# Fitting an antibody to a Nocardia DUF2283 protein

The surface covered by this antibody Fv was made mostly of β-strands, on a DUF2283 domain-containing protein from Nocardia. Small and nonpolar side chains lay among a few acidic ones, and the adjoining loops carried arginines.

Target sequence: MTGTPQHSFIGELTWDRRADAAYLAIASGEPGPRRAASTLPVENKDGELVAALDFASDGTLLGVELLDAATQLTAAMKSAAIDITDGRPAS

Starting antibody: VH: QVQLQQSGPRLVRPSQTLSLTCAISGDSIVSDDGFSSWIRQSPSRGLEWLGRTYPDDPEDNEYAVSVKSRITVNPDTSRNQFTLQLNSVTPEDTALYYCARGPDKILRFLFAYWGQGTLVTVSS VL: QSALTQPASVSGSPGQSITISCTGTSSDPNLLSFLTWYQQHPDKAPKVLLYYVDRRLSGVSSRFSGSKSGNTASLTISGLQAEDQADYHCSSNPDFTTWVFGGGTKLTVL

Here is the predicted structure of the unmutated complex.
């Protein structure tokens, strides 16, 4: 299923079921934190906010917030997502 | 489950330093990417964001312009806490002080968790 | 001088619908895109009511709804109840460095 190296750029996927939102982080490959410097809203044709794209200060993609997550996540994504509805799971 | 507990003195004299501590339980401050902030509230100014900390890189902390010259927010990852220090206070710093925190990157534009509030009076 | 302006007070009777406005003082489109509404009862900390203009957290009554048009976001409370008597604040973080809050609106239920 996931034998290709192409998704090595995929960082953590988190899912908050209470908010029906998910966050797909994009790994930078560099040490240290990257911080959001801009966010672009993504609206459907009816003007509803369905996602947001976060960019770091260097213009690179930081992550994608999905705001209709139960519908937008594939079954594989749901299986892989870290459920954070009640806080992050303890290790 | 996530809870924020504030502590610190409630009376501070003019020109002294206001110092408050916020202890986090139910989550770790080291997972924080700028989600931990101090906010104050007064009848004249309403809610006013003061500053936030980046626990892994506190030199990158961000502060409101109105207090930037007097404020420091210090994370203490070993105690899972963060502190507010506001120097050279005047009676205009009298307010109800809150620590507040977002849950994660998902809801980065809001504060889901708030401390109980500490009414600080600056008076001689 | 807040970038977000709210009326100081609003009142209504049980069963009515009321609307609280939050108007931006600039035309920055990001000012209202990620707007959050907080409810604050006396002696309590604020709690999130709506986020991203119109989205409710699980457990928030569907009597609370949000919208925006032009440079104004609105919180509407339908079927007004006594426990809705509280302060209401709008908030945004348009530049990722500072949060702005509206001045707050005191809702009185008569």
């Amino acid at each position: 299923m996931t034998g290709t190296p192409q998704h090595s750029f995929i960082g953590e996927l988190t899912w908050d079921r209470r908010a029906d939102a998910a966050y797909l982080a994009i790994a930078s490959g560099e040490p240290g934190p990257r911080r959001a410097a801009s966010t672009l809203p993504v609206e459907n044709k009816d003007g509803e906010l369905v996602a947001a794209l976060d960019f770091a200060s260097d213009g690179t993609l930081l992550g994608v917030e999905l705001l209709d997550a139960a519908t937008q996540l594939t079954a594989a994504m749901k299986s892989a997502a870290i459920d954070i509805t009640d806080g992050r799971p303890a290790s | 489950q996530v809870q924020l507990q504030q502590s610190g003195p409630r009376l501070v004299r003019p020109s002294q330093t206001l110092s408050l501590t916020c202890a986090i339980s139910g989550d770790s401050i080291v997972s924080d990417d700028g989600f931990s902030s101090w906010i104050r509230q007064s009848p004249s100014r309403g809610l006013e964001w003061l500053g936030r900390t980046y626990p892994d890189d506190p030199e990158d902390n961000e502060y409101a312009v109105s207090v930037k010259s007097r404020i420091t927010v210090n994370p203490d990852t070993s105690r899972n806490q963060f502190t507010l220090q506001l120097n050279s206070v005047t009676p205009e710093d009298t307010a109800l002080y809150y620590c507040a925190r977002g849950p994660d990157k998902i809801l980065r534009f809001l504060f889901a968790y708030w401390g109980q509030g500490t009414l600080v009076t600056v008076s001689s | 001088q807040s970038a977000l302006t709210q009326p100081a007070s609003v009142s209504g009777s049980p069963g009515q619908s009321i609307t609280i406005s939050c108007t931006g003082t600039s035309s920055d489109p990001n000012l209202l895109s990620f707007l959050t509404w907080y409810q604050q009862h006396p002696d309590k900390a604020p709690k999130v009511l709506l986020y991203y203009v119109d989205r409710r957290l699980s457990g928030v009554s569907s009597r609370f709804s949000g919208s925006k048009s032009g440079n104004t976001a609105s919180l509407t409370i339908s079927g007004l109840q006594a426990e809705d008597q509280a302060d209401y604040h709008c908030s945004s973080n348009p530049d990722f460095t500072t949060w702005v809050f509206g001045g707050g609106t005191k809702l009185t239920v008569l």

Antibody residues carry the prefix H: for the heavy chain or L: for the light chain, and target residues have none. Numbering runs sequentially along each chain and follows no antibody scheme.

At each step, a script made one or more mutations in the incumbent, the best design so far. All structures and binding changes described here were predicted by computation, and none was observed in an experiment.

## The CDR3 loops and the target stretch from R35 to T39

The first step was L:N93L, at a CDR-L3 asparagine that had no stable contact with the target. The mutation was predicted to improve binding and was carried forward. The leucine made no lasting contact either, while L:F34 lost its contacts with L49 and A52, so the interface offered no clear explanation for the gain.

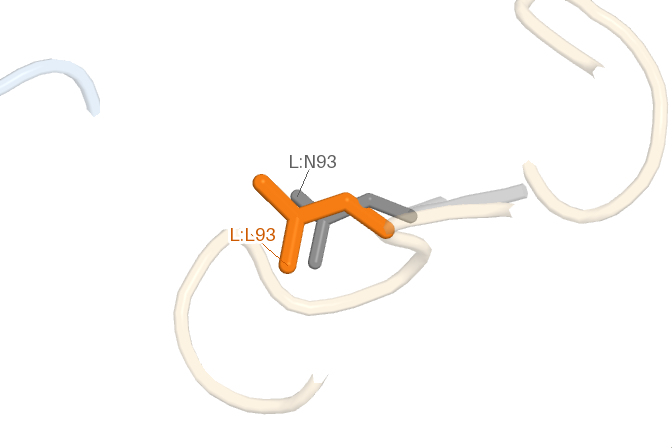
L:N93L is shown with the old side chain in gray and the new in orange; target residues, blue in close-ups, are too distant to appear here. Each close-up shows one of several predicted models, with close polar atoms joined by dashes; some don't hold up in repeat predictions, and the text doesn't count them.

In the same loop, L:F96N replaced a phenylalanine that lay along A36, A37, S38 and T39. Predicted binding was about the same, and the incumbent stayed. The asparagine still touched A36 and A37 and formed a hydrogen bond to T39, as did H:R108, while L:N30 bonded to the T39 backbone. Polar contacts may have made up for the lost ring surface.

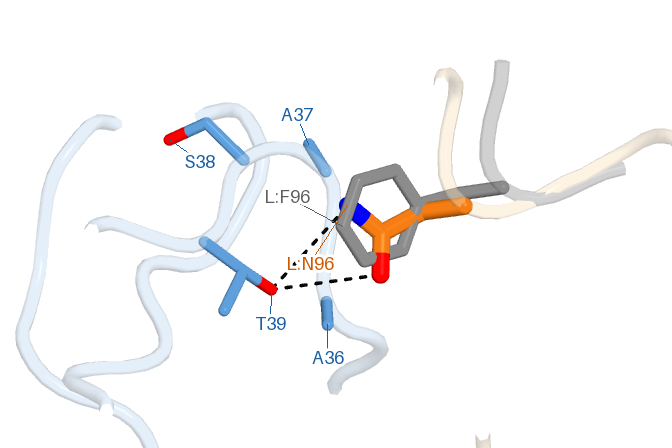
L:F96N is shown beside target residues A36, A37, S38 and T39.

The third step combined H:R108K, H:F109G and L:V53A. In CDR-H3, H:R108 had formed a salt bridge with D54, hydrogen-bonded to Y23 and rested against A36, while H:F109 only grazed T39. L:V53, in CDR-L2, had no regular partner on the target.

The combination underperformed in silico and was dropped. The lysine formed salt bridges with D54 and E65, but neither the glycine nor the alanine engaged the target. Removing the ring may have loosened CDR-H3, though this step alone could not assign the loss to any one mutation.

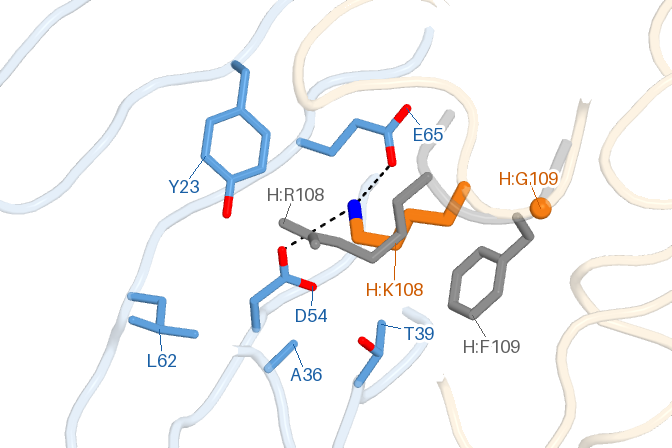
H:R108K and H:F109G are shown with target residues including Y23, T39, D54 and E65.

Next, H:D33K reversed the charge of a CDR-H1 aspartate that had been salt-bridged to R35. This was predicted to impair binding, so the aspartate remained. The lysine found no stable partner, H:D57 came away from P33, and both H:R108 and L:F96 left A36. Some contacts formed elsewhere, but they probably could not offset replacing an acid with a positive charge near a target arginine.

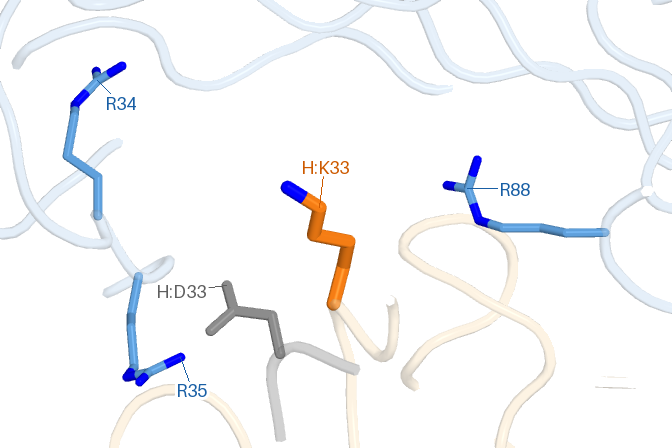
H:D33K is shown near target residues R34, R35 and R88.

The fifth step made H:R108K by itself, again replacing the arginine that touched Y23, A36 and D54. This design outperformed the incumbent in silico and took its place. The lysine kept the D54 salt bridge and the A36 contact, and its hydrogen bond went to T39 in place of Y23. Its compact charged tip may have suited this space better than arginine's broad, flat one. The result also suggested that the loss in the third step involved H:F109G, L:V53A or both.

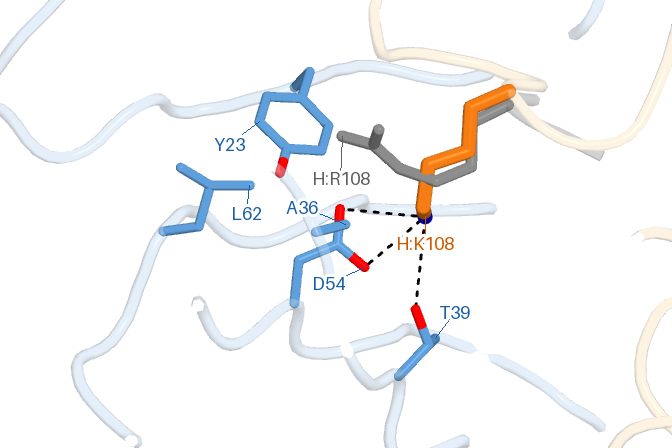
H:R108K is shown among target residues Y23, A36, T39, D54 and L62.

## The heavy chain around R35, R88 and Y23

H:G34Y, H:D104E and L:F96N then arrived together. H:G34 in CDR-H1 had made no persistent contact, H:D104 in CDR-H3 had touched I84 and formed a salt bridge with R88, and L:F96 still covered A36 through T39. The set was predicted to improve binding, and all three mutations entered the incumbent.

The antibody shifted on the target, and its acids traded partners. H:E104 paired with R35, while H:D33 left R35 for R88. H:D27 and H:S31 lost contact with R88, and the positive H:K105 came close to it. L:N96 lay against A36, A37 and S38 and hydrogen-bonded to T39, whereas H:Y34 had no stable contact. The rearranged salt bridges may have helped, but no single mutation could be credited. L:F96N had been neutral alone in an earlier incumbent, and the others were not tested separately.

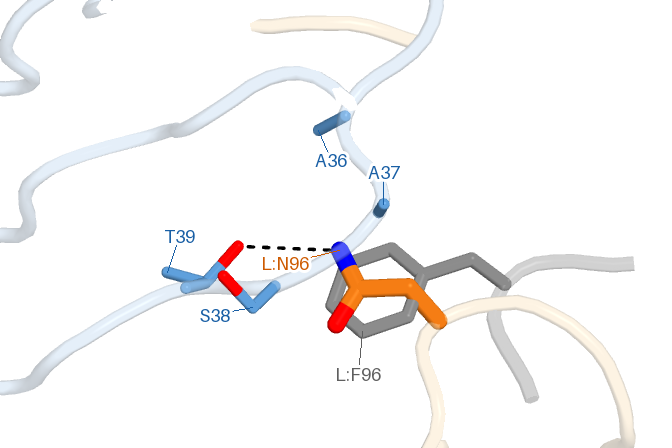
L:F96N is shown along target residues A36 to T39.

H:K105G removed the lysine that leaned against Y23 and sat near the like charge of R88. The variant underperformed in silico and was set aside. Glycine only brushed Y23 and E65, and the neighboring H:E104 lost its salt bridge to R35. The lysine's contact with the tyrosine ring, or its restraint on the loop, probably outweighed any repulsion from R88.

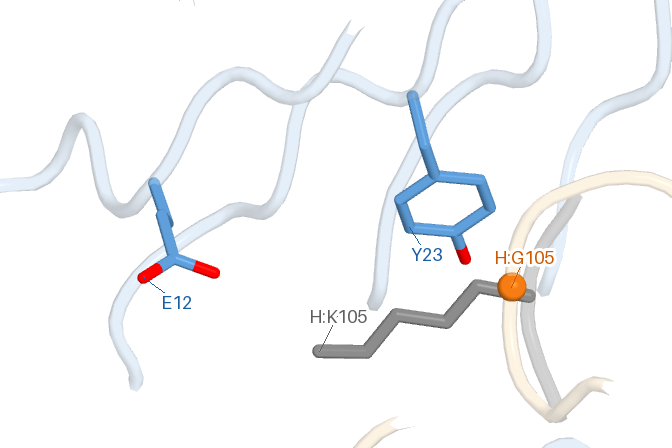
H:K105G is shown with target residues E12 and Y23.

The eighth step isolated H:F109G, at a phenylalanine that now rested against T39. The model predicted impaired binding, and the phenylalanine was retained. Glycine did not hold the T39 contact, and the light chain was affected too: L:N30 lost its hydrogen bond to the T39 backbone, and L:S33 left P41. Although other contacts appeared, the ring seemed to support this part of the interface. That was consistent with the third step, which had included the same mutation.

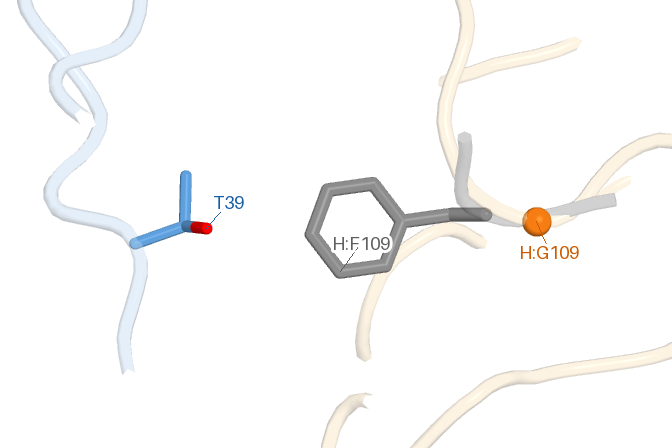
H:F109G is shown next to target residue T39.

In CDR-H2, H:Y54F took the hydroxyl off a tyrosine that lay against R35. The two designs performed about equally in silico, so the incumbent stood. Phenylalanine made the same contact, which suggested that the ring was enough to provide a surface for the arginine.

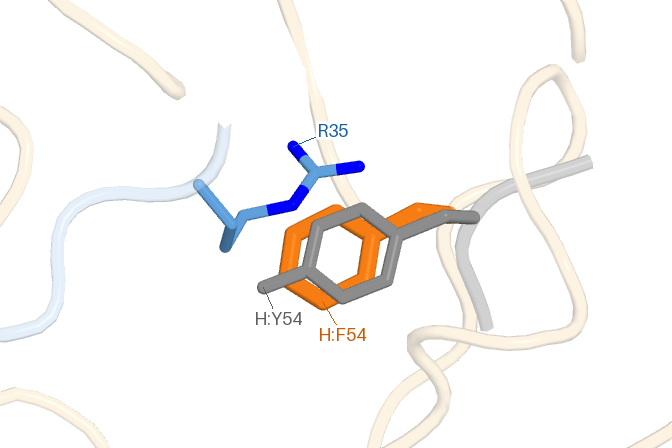
H:Y54F is shown beside target residue R35.

H:A112D put an acid in place of a CDR-H3 alanine that had no consistent contact with the target. Predicted binding hardly changed, and the mutation was not kept. The aspartate also went without a target partner, so its charge presumably had little to contribute.

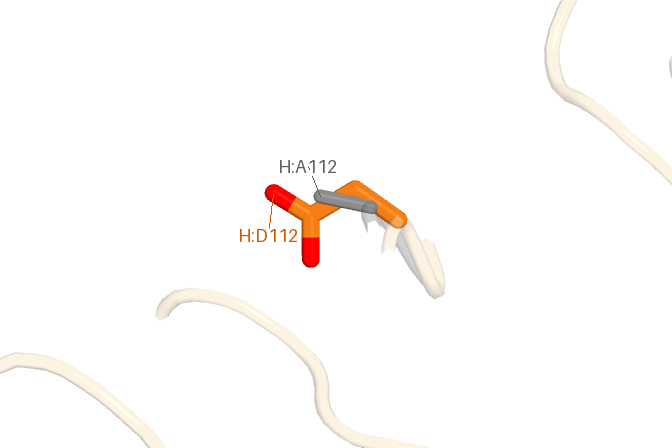
H:A112D is shown with no target residue near enough to be drawn.

## The strand surface around P41, E65 and T39

L:F34I changed a CDR-L1 phenylalanine that spanned T39, P41, L49 and A52. It was predicted to impair binding and was discarded. Isoleucine kept only a glancing contact with T39. Both side chains are hydrophobic, so the likely difference was shape: the shorter, branched isoleucine could not cover this largely nonpolar patch as the ring had.

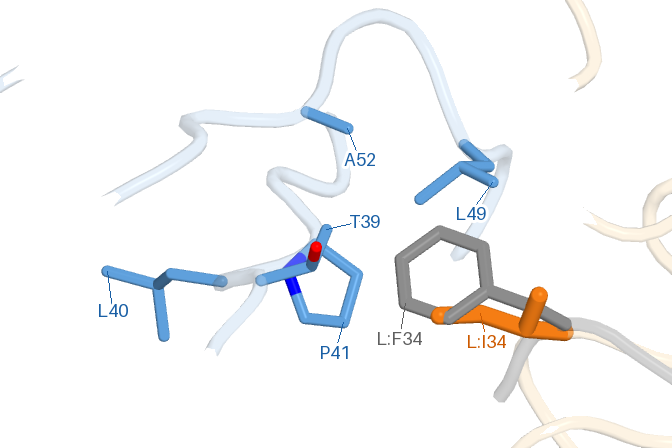
L:F34I is shown with target residues T39, L40, P41, L49 and A52.

Back in CDR-H3, H:L107P replaced a leucine whose backbone hydrogen-bonded to E65. The proline design underperformed in silico, leaving the incumbent in place. That hydrogen bond disappeared, along with the packing of H:I106 against D16 and of L:Y52 against E65, although H:K108 gained a salt bridge to E65. Proline has no backbone NH to donate and restricts the shape of a loop, and either property could explain the loss.

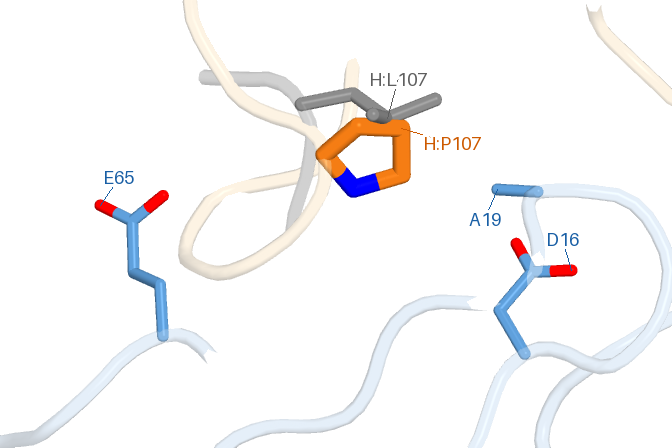
H:L107P is shown near target residues D16, A19 and E65.

H:L107A changed the same leucine, with its backbone bond to E65, to alanine. Predicted binding stayed roughly level, and the incumbent kept its leucine. Alanine preserved the hydrogen bond, and H:K108 again reached E65. Taken with the proline result, this suggested that the position depended on its backbone much more than on a large side chain.

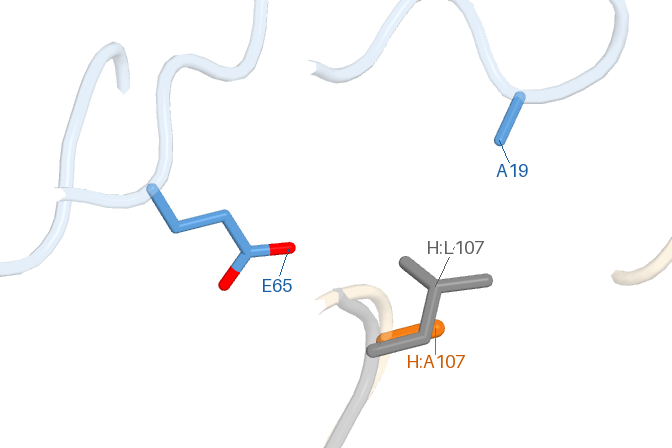
H:L107A is shown with target residues A19 and E65.

In CDR-L1, L:S33R put a long, charged side chain in place of a serine that touched P41. The variant roughly matched the incumbent in silico and was not adopted. Arginine also touched P41 but formed no salt bridge, and L:N30 lost its bond to the T39 backbone. The position apparently had room for a larger residue without rewarding it.

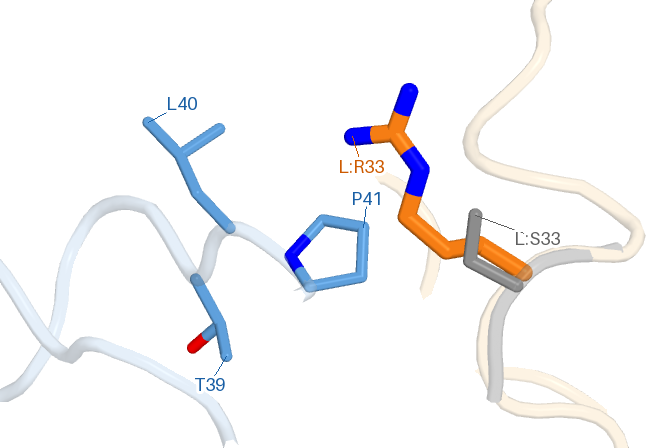
L:S33R is shown beside target residues T39, L40 and P41.

L:N96G removed the asparagine that lay along A36, A37 and S38 and hydrogen-bonded to T39. Binding was predicted to be impaired, and the asparagine stayed. Glycine made only faint contact with A36 and A37, and the hydrogen bond was gone. Since phenylalanine and asparagine had earlier performed alike, this site seemed to accept either broad packing or a smaller contact backed by a hydrogen bond. Glycine supplied neither.

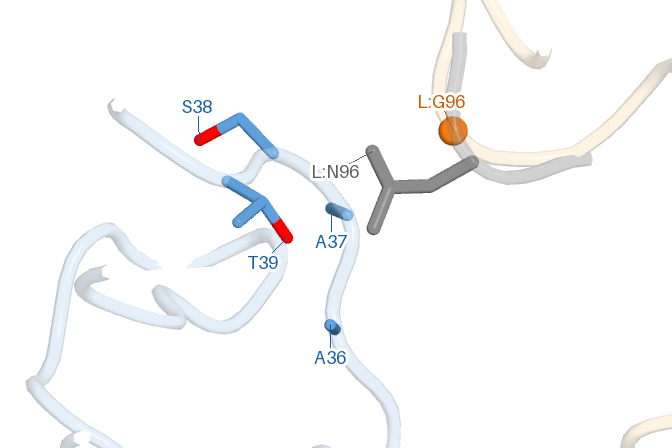
L:N96G is shown against target residues A36, A37, S38 and T39.

## The interface as a whole

The best design was the incumbent established in the sixth step, carrying H:G34Y, H:D104E, H:R108K, L:N93L and L:F96N. It outperformed the starting antibody in silico by a wide margin, and its interface was predicted with confidence.

Final antibody: VH: QVQLQQSGPRLVRPSQTLSLTCAISGDSIVSDDYFSSWIRQSPSRGLEWLGRTYPDDPEDNEYAVSVKSRITVNPDTSRNQFTLQLNSVTPEDTALYYCARGPEKILKFLFAYWGQGTLVTVSS VL: QSALTQPASVSGSPGQSITISCTGTSSDPNLLSFLTWYQQHPDKAPKVLLYYVDRRLSGVSSRFSGSKSGNTASLTISGLQAEDQADYHCSSLPDNTTWVFGGGTKLTVL

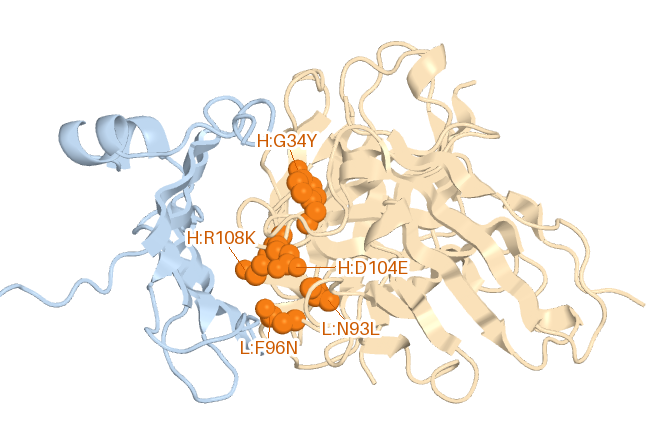
The final complex is shown with the target in pale blue, the antibody in pale orange and the side chains that differ from the start as orange spheres.

On the target's strands, the predictions favored side chains large enough to cover the surface. These were an aromatic ring at L:34 over P41, L49 and A52, another at H:109 beside T39, and asparagine or phenylalanine at L:96 along A36 to T39. Lysine was preferred to arginine at H:108, where it reached both D54 and T39, and to glycine at H:105, against Y23. At H:107, either leucine or alanine left the backbone able to bond to E65. H:I106, L:Y52 and L:R55 also sat in the modelled interface, but their preferences were never tested.

Around the target's arginines, the favored design placed acids, with H:D56, H:D60 and H:E104 facing R35 and H:D33 facing R88. Tyrosine or phenylalanine served at H:54, beside R35. The predictions argued against a positive charge at H:33, proline at H:107, a shorter branched side chain at L:34, and glycine at H:105, H:109 or L:96.